User: An aspartate sits on a loop of thioredoxin from Listeriaceae, facing a nanobody. How do substitutions in the nanobody affect this site?
The target is MTSIEIKSLEEFQNHMASEELVYVDFWKDNCPNCKMLDLSFQEFNNSAQAEKVKVLKVKLEEMGENFFFEQDIRQTPTLVLYKGGEELTRLNGFIPPNKIEEILEQNA
The starting nanobody is EVQLVESGGGLVQAGESLRLSCAASGSLSKYNSPGWYRQPPGKQREGVAAITSDNSTLYAESVKGRFAISKANAKNTVYLQMNSLRPEDTAVYYCKVRRGIVSYWGQGTQVTVSS

Co-folded model of the target and the binder:
């Protein structure tokens, strides 16, 4: 899977403008469940489904509290699936690899 | 593209109640996380209450038990019932909805609670 660290609002918007399926991982420093979600994505990357989705890594310390507020992010990590800029689902906290795959299959 | 118009604000005495309404210009069911936010004088905007995608409600700790958020999709309106108002509840109150990555805000309604 393609995994991209987002550094600006403009970059975020450009990726959201595509018709692709995009996971967004909203995360922060000092976040154990964020590290657990990273491990889930490492395992998910072994799946055939991993080629069907792009993952954007959006960091609180980089993008800012106001940006997270505007996206209704109330805890970290929050994982959101988008298609064509439309939100399909969101999940808070730790998400295991089989759930990442299941959500993708249900929305592919 | 959706327009949100708040109403129901005003000047009230401590202990009184107000009901805020937020009318949406389009179908409210197309939007996520309808919620109420406030900006107290000289402070940053803060969350007050929201309805999550699973229809549960979230409240700031300072308003739990006193405020209640609801929505009426048939009327494209979000409500905030504010009971037992205190002077520290004085703020401009905004409603907000989101679609995709875009948030839409109302222009706000002033609530002033005198002691």
């Amino acid at each position: 899977m393609t995994s991209i660290e987002i550094k600006s609002l403009e970059e975020f918007q450009n990726h959201m403008a595509s018709e692709e399926l995009v996971y967004v991982d909203f995360w922060k420093d000092n976040c154990p469940n964020c590290k657990m979600l990273d491990l889930s994505f490492q395992e998910f990357n072994n799946s055939a489904q991993a080629e069907k989705v792009k993952v954007l890594k959006v960091k609180l310390e980089e993008m800012g509290e106001n940006f997270f507020f505007e996206q209704d992010i109330r805890q970290t990590p929050t994982l959101v699936l988008y298609k064509g800029g439309e939100e399909l689902t969101r999940l808070n906290g730790f998400i295991p690899p089989n759930k990442i795959e299941e959500i993708l299959e249900q929305n592919a | 593209e959706v327009q949100l118009v708040e109403s129901g604000g005003g000047l009230v005495q401590a202990g009184e109640s107000l009901r805020l309404s937020c009318a949406a210009s389009g179908s409210l069911s197309k939007y996520n996380s309808p919620g109420w936010y406030r900006q107290p004088p000289g402070k940053q905007r803060e969350g007050v209450a929201a309805i999550t995608s699973d229809n549960s409600t979230l409240y700031a700790e300072s308003v739990k038990g006193r405020f209640a958020i609801s929505k009426a999709n048939a009327k494209n309106t979000v409500y905030l019932q504010m009971n037992s108002l205190r002077p520290e509840d004085t703020a401009v109150y905004y409603c907000k909805v989101r679609r995709g990555i875009v948030s839409y805000w109302g222009q706000g309604t002033q609530v002033t609670v005198s002691s």

Reply: The structures and binding effects here, however plausible, are only computed, not measured. Numbering runs sequentially along each chain. The aspartate is the target's Asp72, between a helix bearing Phe69, Glu70 and Gln71 and the loop residue Arg74. Each trial is compared with the reference, the best design so far.

User: The first trial combines N32G, L58K and G100R. Binder Asn32 grazes target Glu87, Leu58 rests against target Arg74, and Gly100 skims target Gln71, Tyr82 and Gly85 to Glu87. Is the variant a stronger binder?

Reply: No, it is predicted to be weaker, with no reliable placement on the target. Lysine might repel Arg74, but no single substitution can be blamed.

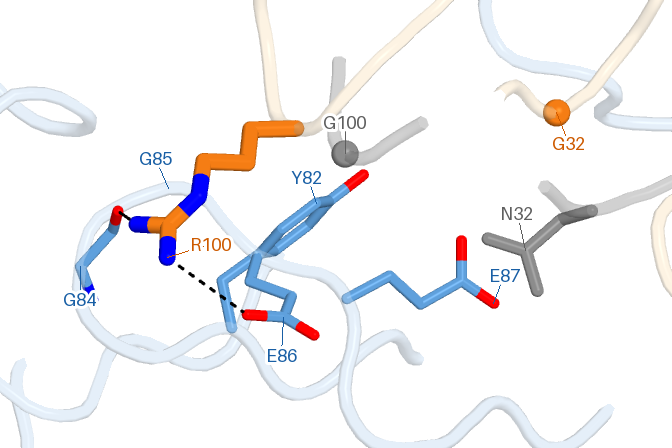
G100R and N32G near target Tyr82, Glu86 and Glu87, with old side chains gray, new ones orange and target residues blue. Each close-up shows one of several predicted models, with close polar atoms joined by dashes; the text counts only contacts that most of the models share.

User: Next come G100M, I101V and S103N. In CDR3, Ile101 lies against target Phe12, Met16 and Tyr82, and Ser103 hydrogen-bonds to target Glu70. True or false: these strengthen binding.

Reply: False; predicted binding gets weaker, and the pose is uncertain. Valine may fill that hydrophobic patch less well, though its effect is not isolated.

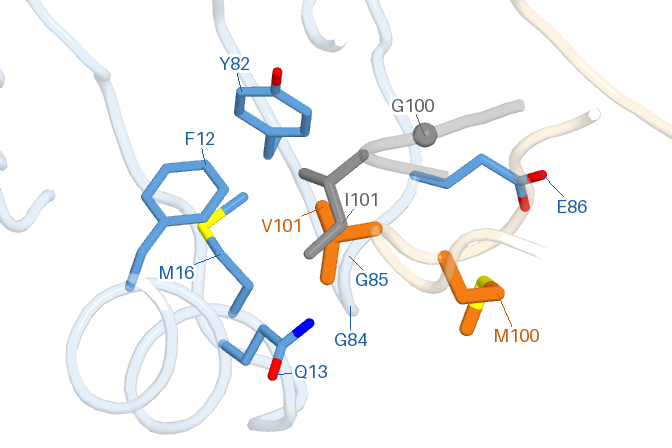
I101V and G100M near target Phe12, Met16 and Tyr82.

User: Does G100A alone, at the glycine skimming target Tyr82, strengthen or weaken the complex?

Reply: It weakens the modelled complex, leaving no dependable pose. Perhaps even a methyl group crowds this spot, or CDR3 needs a backbone shape that favors glycine.

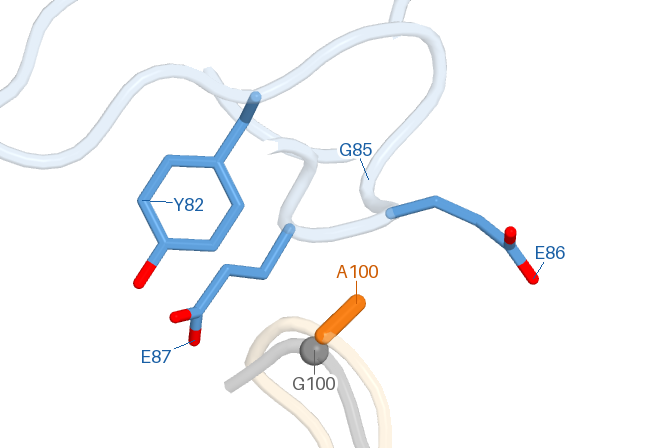
G100A beside target Tyr82, Gly85, Glu86 and Glu87.

User: Take Y31F, D54F and L58N. Binder Tyr31 and Asp54 have no lasting target contact, while Leu58 meets target Arg74. Is this variant stronger?

Reply: No, weaker by prediction, and its placement is unresolved. Asparagine offers Arg74 less nonpolar surface, but the other substitutions could matter as much.

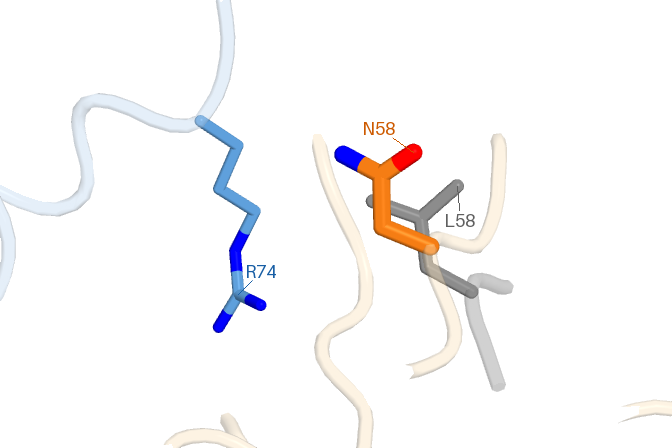
L58N beside target Arg74.

User: True or false: Y31F alone, at a CDR1 residue clear of the target, strengthens binding.

Reply: False; computed binding gets weaker, without a settled pose. Target contacts do not explain this, though the lost hydroxyl might support the nanobody's own loop.

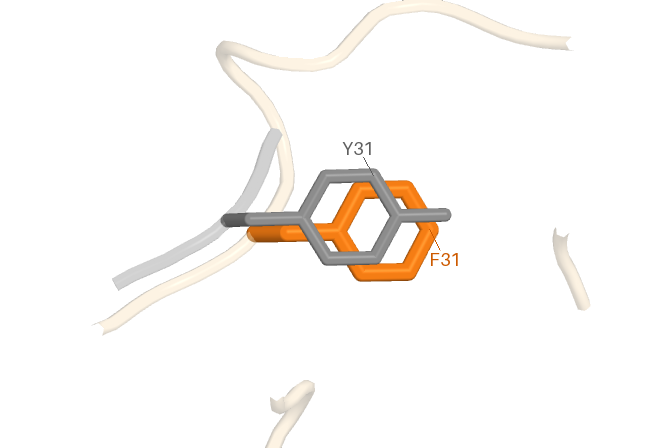
Y31F, with no target residue close enough to draw.

User: Does G100V, where glycine brushes target Gly85 to Glu87, strengthen or weaken the complex?

Reply: It is expected to weaken it, and no trustworthy pose emerges. Branched valine plausibly meets the same problem of space or backbone shape as alanine.

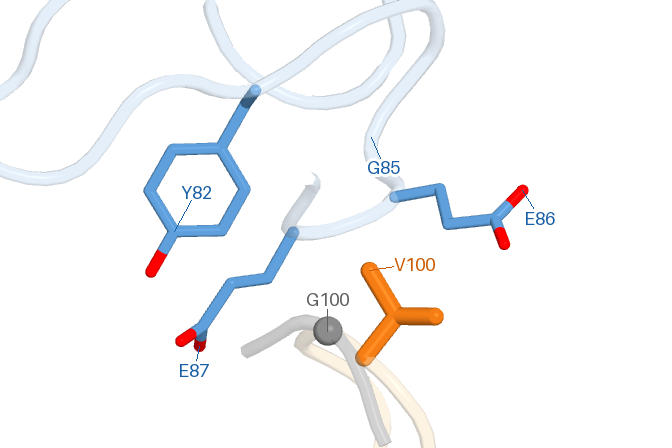
G100V near target Tyr82 and Gly85 to Glu87.

User: Consider A50G, T52I and K96H. In CDR2, Ala50 and Thr52 graze target Arg74. Binder Lys96 forms a salt bridge with target Asp72 and hydrogen-bonds to the backbone of Phe69 and Glu70. Is the variant stronger?

Reply: No, it is predicted to be weaker, with its docking in doubt. Histidine, shorter and mostly neutral, would struggle to replace lysine, although the CDR2 substitutions may contribute.

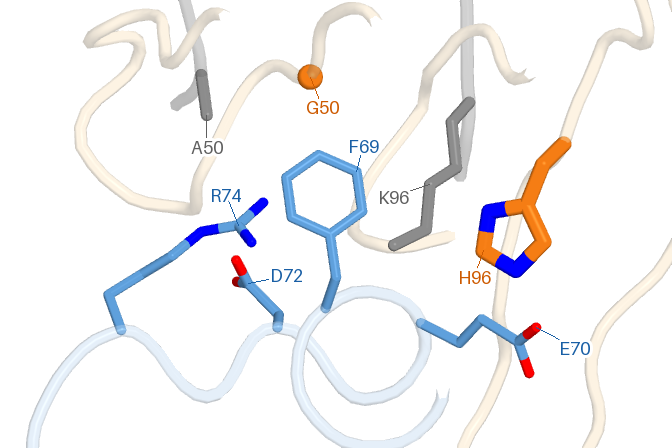
K96H and A50G near target Phe69, Glu70, Asp72 and Arg74.

User: G100S, I101L and S103T alter the binder residues facing the target's Gly85, Phe12 patch and Glu70, respectively. True or false: they strengthen binding.

Reply: False; modelled binding gets weaker, and no clear pose forms. Two substitutions are conservative, but losing Gly100 could be enough, judging by the single variants.

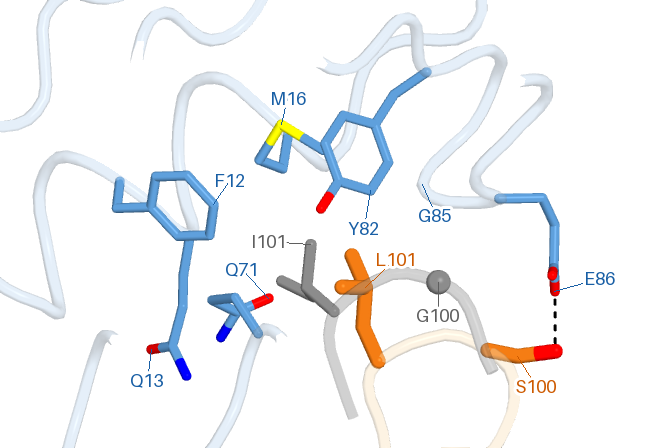
I101L and G100S near target Phe12, Met16, Tyr82 and Gly85.

User: Binder Arg98 leans on target Gln71 and Asp72 and forms salt bridges with Asp72 and Glu87, though close to the target's positive Arg90. Does R98N strengthen or weaken the complex?

Reply: It weakens the predicted complex, which has no convincing pose. Asparagine lacks the charge and reach to link both carboxylates, which probably outweighs any relief from repelling Arg90.

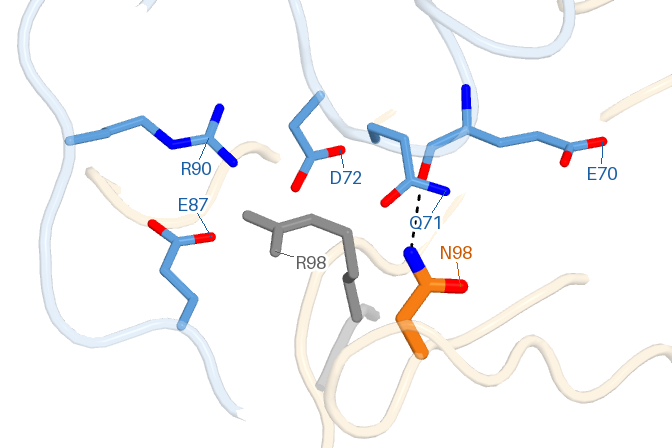
R98N near target Gln71, Asp72, Glu87 and Arg90.

User: Binder Ser103 hydrogen-bonds to the side chain and backbone of target Glu70. Is the S103I variant stronger?

Reply: Yes, it is predicted to be stronger and becomes the reference. Isoleucine rests against Glu70, and binder Ile101 gains a backbone hydrogen bond with target Gly85. Binder Tyr37 and Lys96 lose hydrogen bonds to target Asp72 and Phe69, respectively. CDR3 may settle differently, and serine's hydrogen bonds seem dispensable.

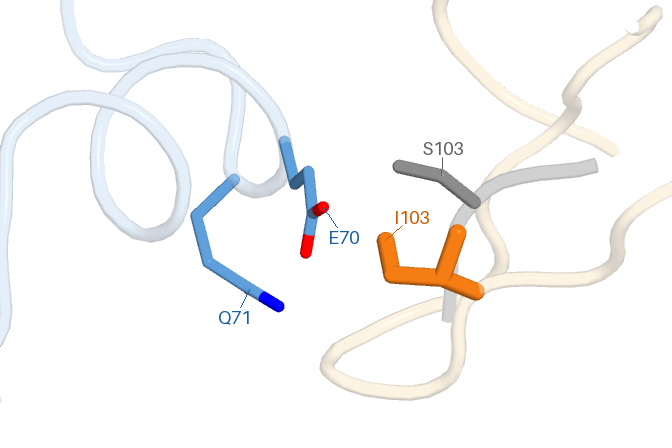
S103I beside target Glu70 and Gln71.

User: Now S53N, L58M and I103S. Binder Ser53 has no persistent contact, Leu58 meets target Arg74, and Ile103 meets target Glu70. True or false: these strengthen binding.

Reply: False; predicted binding is essentially unchanged, so the reference stays. Met58 reaches target Phe69 as well as Arg74, Asn53 and Ser103 make no stable contact, and binder Ile101 loses its backbone hydrogen bond to target Gln71. Gains and losses may cancel.

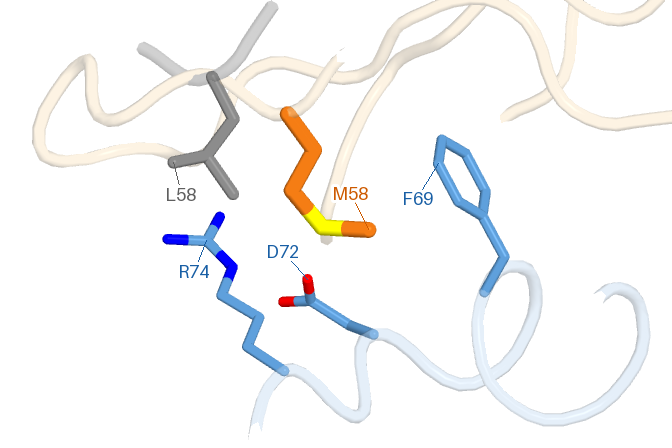
L58M near target Phe69, Asp72 and Arg74.

User: What about P34V, S56A and L58M? Binder Pro34 and Ser56 have no regular target contact, and Leu58 lies against target Arg74. Do they strengthen or weaken the complex?

Reply: They greatly strengthen the modelled complex, and all three enter the reference. Ala56 meets Arg74, Met58 spreads across target Phe69, Asp72 and Arg74, and Val34 stays clear. Binder Asn32, Gly47 and Thr52 gain contacts with target Glu87, Asn66 and Asp72, respectively, while Ile101's bond to Gln71 and Trp105's contact with Glu70 go. Flexible methionine and small alanine may seat CDR2 more snugly, and valine may reshape CDR1, but the credit cannot be divided.

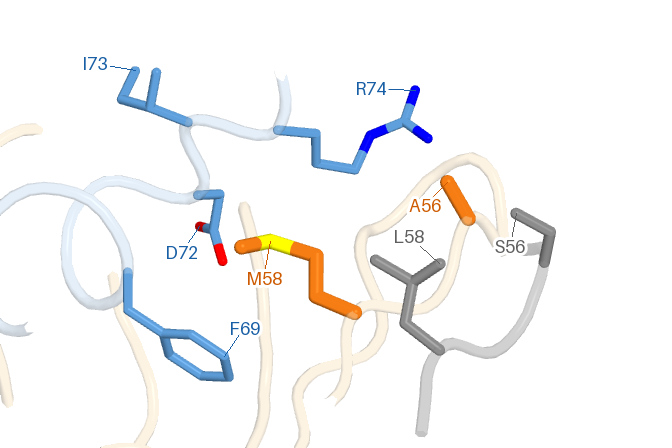
L58M and S56A near target Phe69, Asp72, Ile73 and Arg74.

User: Binder Ile103 now only grazes target Glu70. Is the I103N variant stronger?

Reply: Yes, stronger by prediction, making it the new reference. Asparagine lightly brushes target Glu70 and Gln71, while binder Tyr37 and Gly47 lose hydrogen bonds to target Glu70 and Asn66. These contacts do not explain the gain.

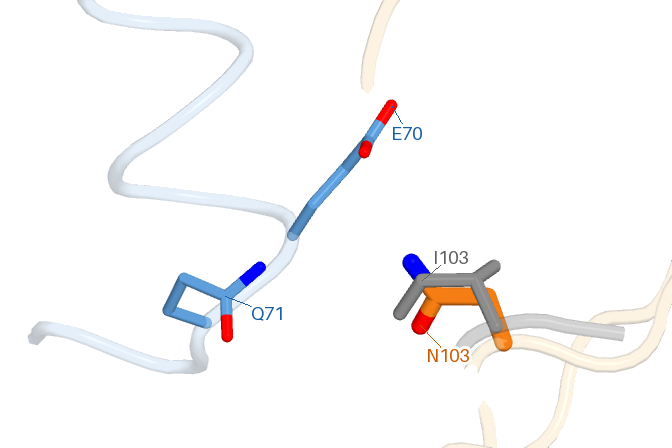
I103N beside target Glu70 and Gln71.

User: Binder Arg98 still bridges target Asp72 and Glu87 and leans on Gln71. True or false: R98W strengthens binding.

Reply: False; predicted binding gets far weaker, with no credible pose. Large tryptophan fares poorly, as small asparagine does, suggesting that this spot needs positive charge.

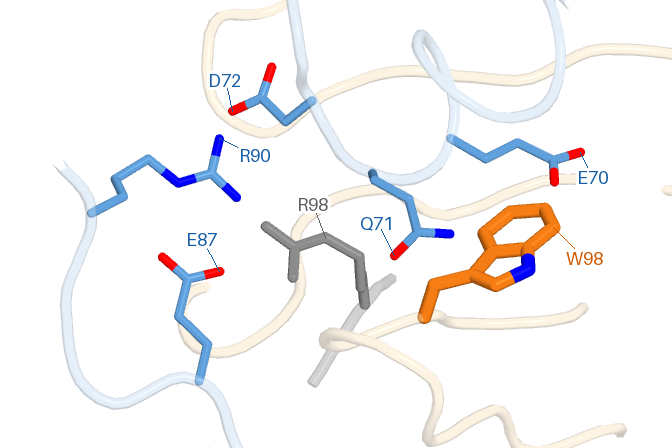
R98W near target Gln71, Asp72, Glu87 and Arg90.

User: Binder Gly100 still skims the target around Glu86 and Glu87. Does G100D strengthen or weaken the complex?

Reply: It weakens the computed complex. Aspartate contacts Glu86 and hydrogen-bonds to the Glu87 backbone, and binder Arg98 and Ile101 regain contacts with target Asp72 and Gln71. However, binder Arg99 loses its salt bridge with Glu86, and Asn32 leaves Glu87. A side chain here again seems disruptive, and negative charge beside two glutamates may add to the cost.

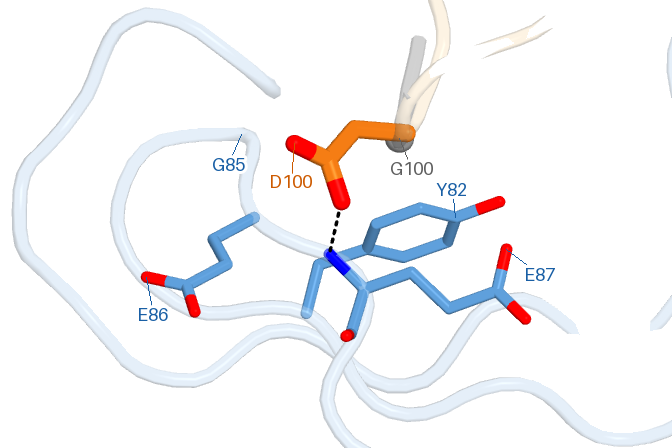
G100D near target Tyr82, Glu86 and Glu87.

User: In CDR1, Ser33 hydrogen-bonds to target Asp72. Is the S33G variant stronger?

Reply: No, it is predicted to be equivalent, so serine stays. Glycine just grazes Asp72, while binder Arg98 settles against that residue and Tyr37 hydrogen-bonds to the backbone of target Phe69, perhaps compensating.

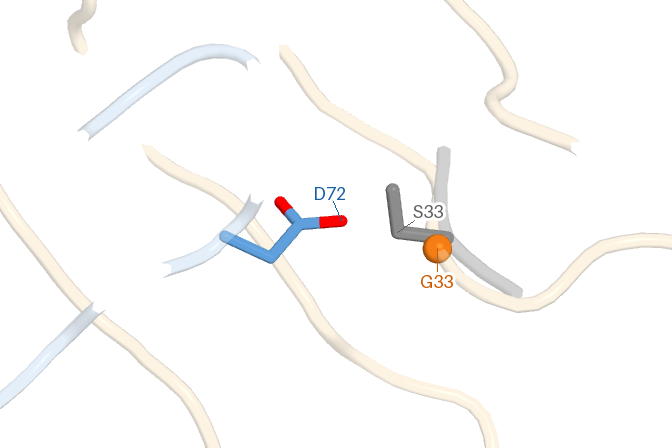
S33G beside target Asp72.

User: Take R98G, R99Q and G100P. Binder Arg98 pairs with target Asp72 and Glu87, Arg99 pairs with target Glu86, and Gly100 skims the same strand. True or false: these strengthen binding.

Reply: False; expected binding gets far weaker, and the nanobody has no secure placement. Removing both charges and stiffening the loop could each contribute.

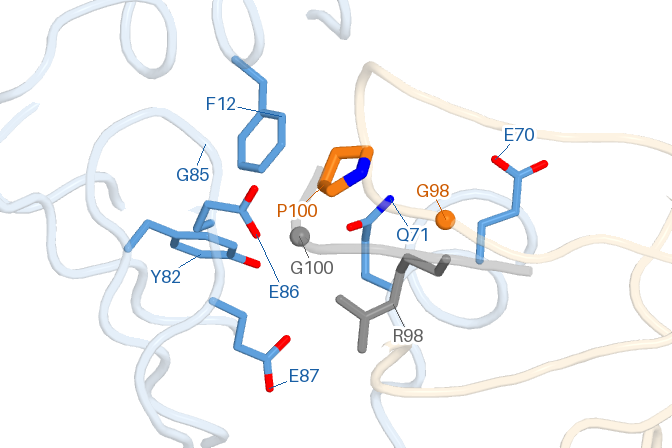
G100P and R98G laid onto the earlier design's pose, near target Gln71, Tyr82, Glu86 and Glu87.

User: Which design is best overall?

Reply: The one carrying P34V, S56A, L58M and S103N. It is predicted to bind far better than the start, with a confidently modelled interface.
Its sequence is EVQLVESGGGLVQAGESLRLSCAASGSLSKYNSVGWYRQPPGKQREGVAAITSDNATMYAESVKGRFAISKANAKNTVYLQMNSLRPEDTAVYYCKVRRGIVNYWGQGTQVTVSS

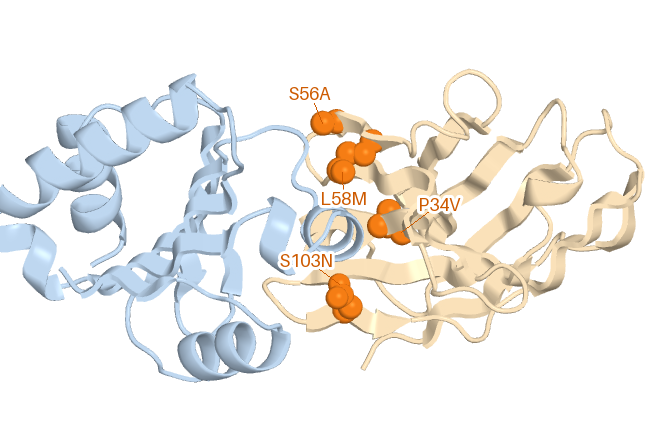
The final complex, with the target pale blue, the binder pale orange and side chains that differ from the start as orange spheres.

User: What does this target want from a binder?

Reply: The predictions favor positive charge facing its acidic residues: binder Arg98 between target Asp72 and Glu87, and Arg99 beside Glu86. Binder Lys96 hydrogen-bonds to the target's Glu70 backbone, and hydrophobic Ile101 covers target Phe12, Met16 and Tyr82. Of these four, only Arg98 is tested alone.

In CDR2, they favor flexible, nonpolar Met58 across target Phe69 and Asp72 to Arg74, with small Ala56 beside Arg74, as a set with Val34. The framework aromatics Tyr37 and Trp105 lie against the target helix at Glu70. Binder position 103 does best with asparagine, for unclear reasons, and position 33 accepts serine or glycine.

The predictions argue against removing the charge at binder position 98, giving Gly100 a side chain, or taking the hydroxyl from Tyr31, even though it makes no lasting contact with the target.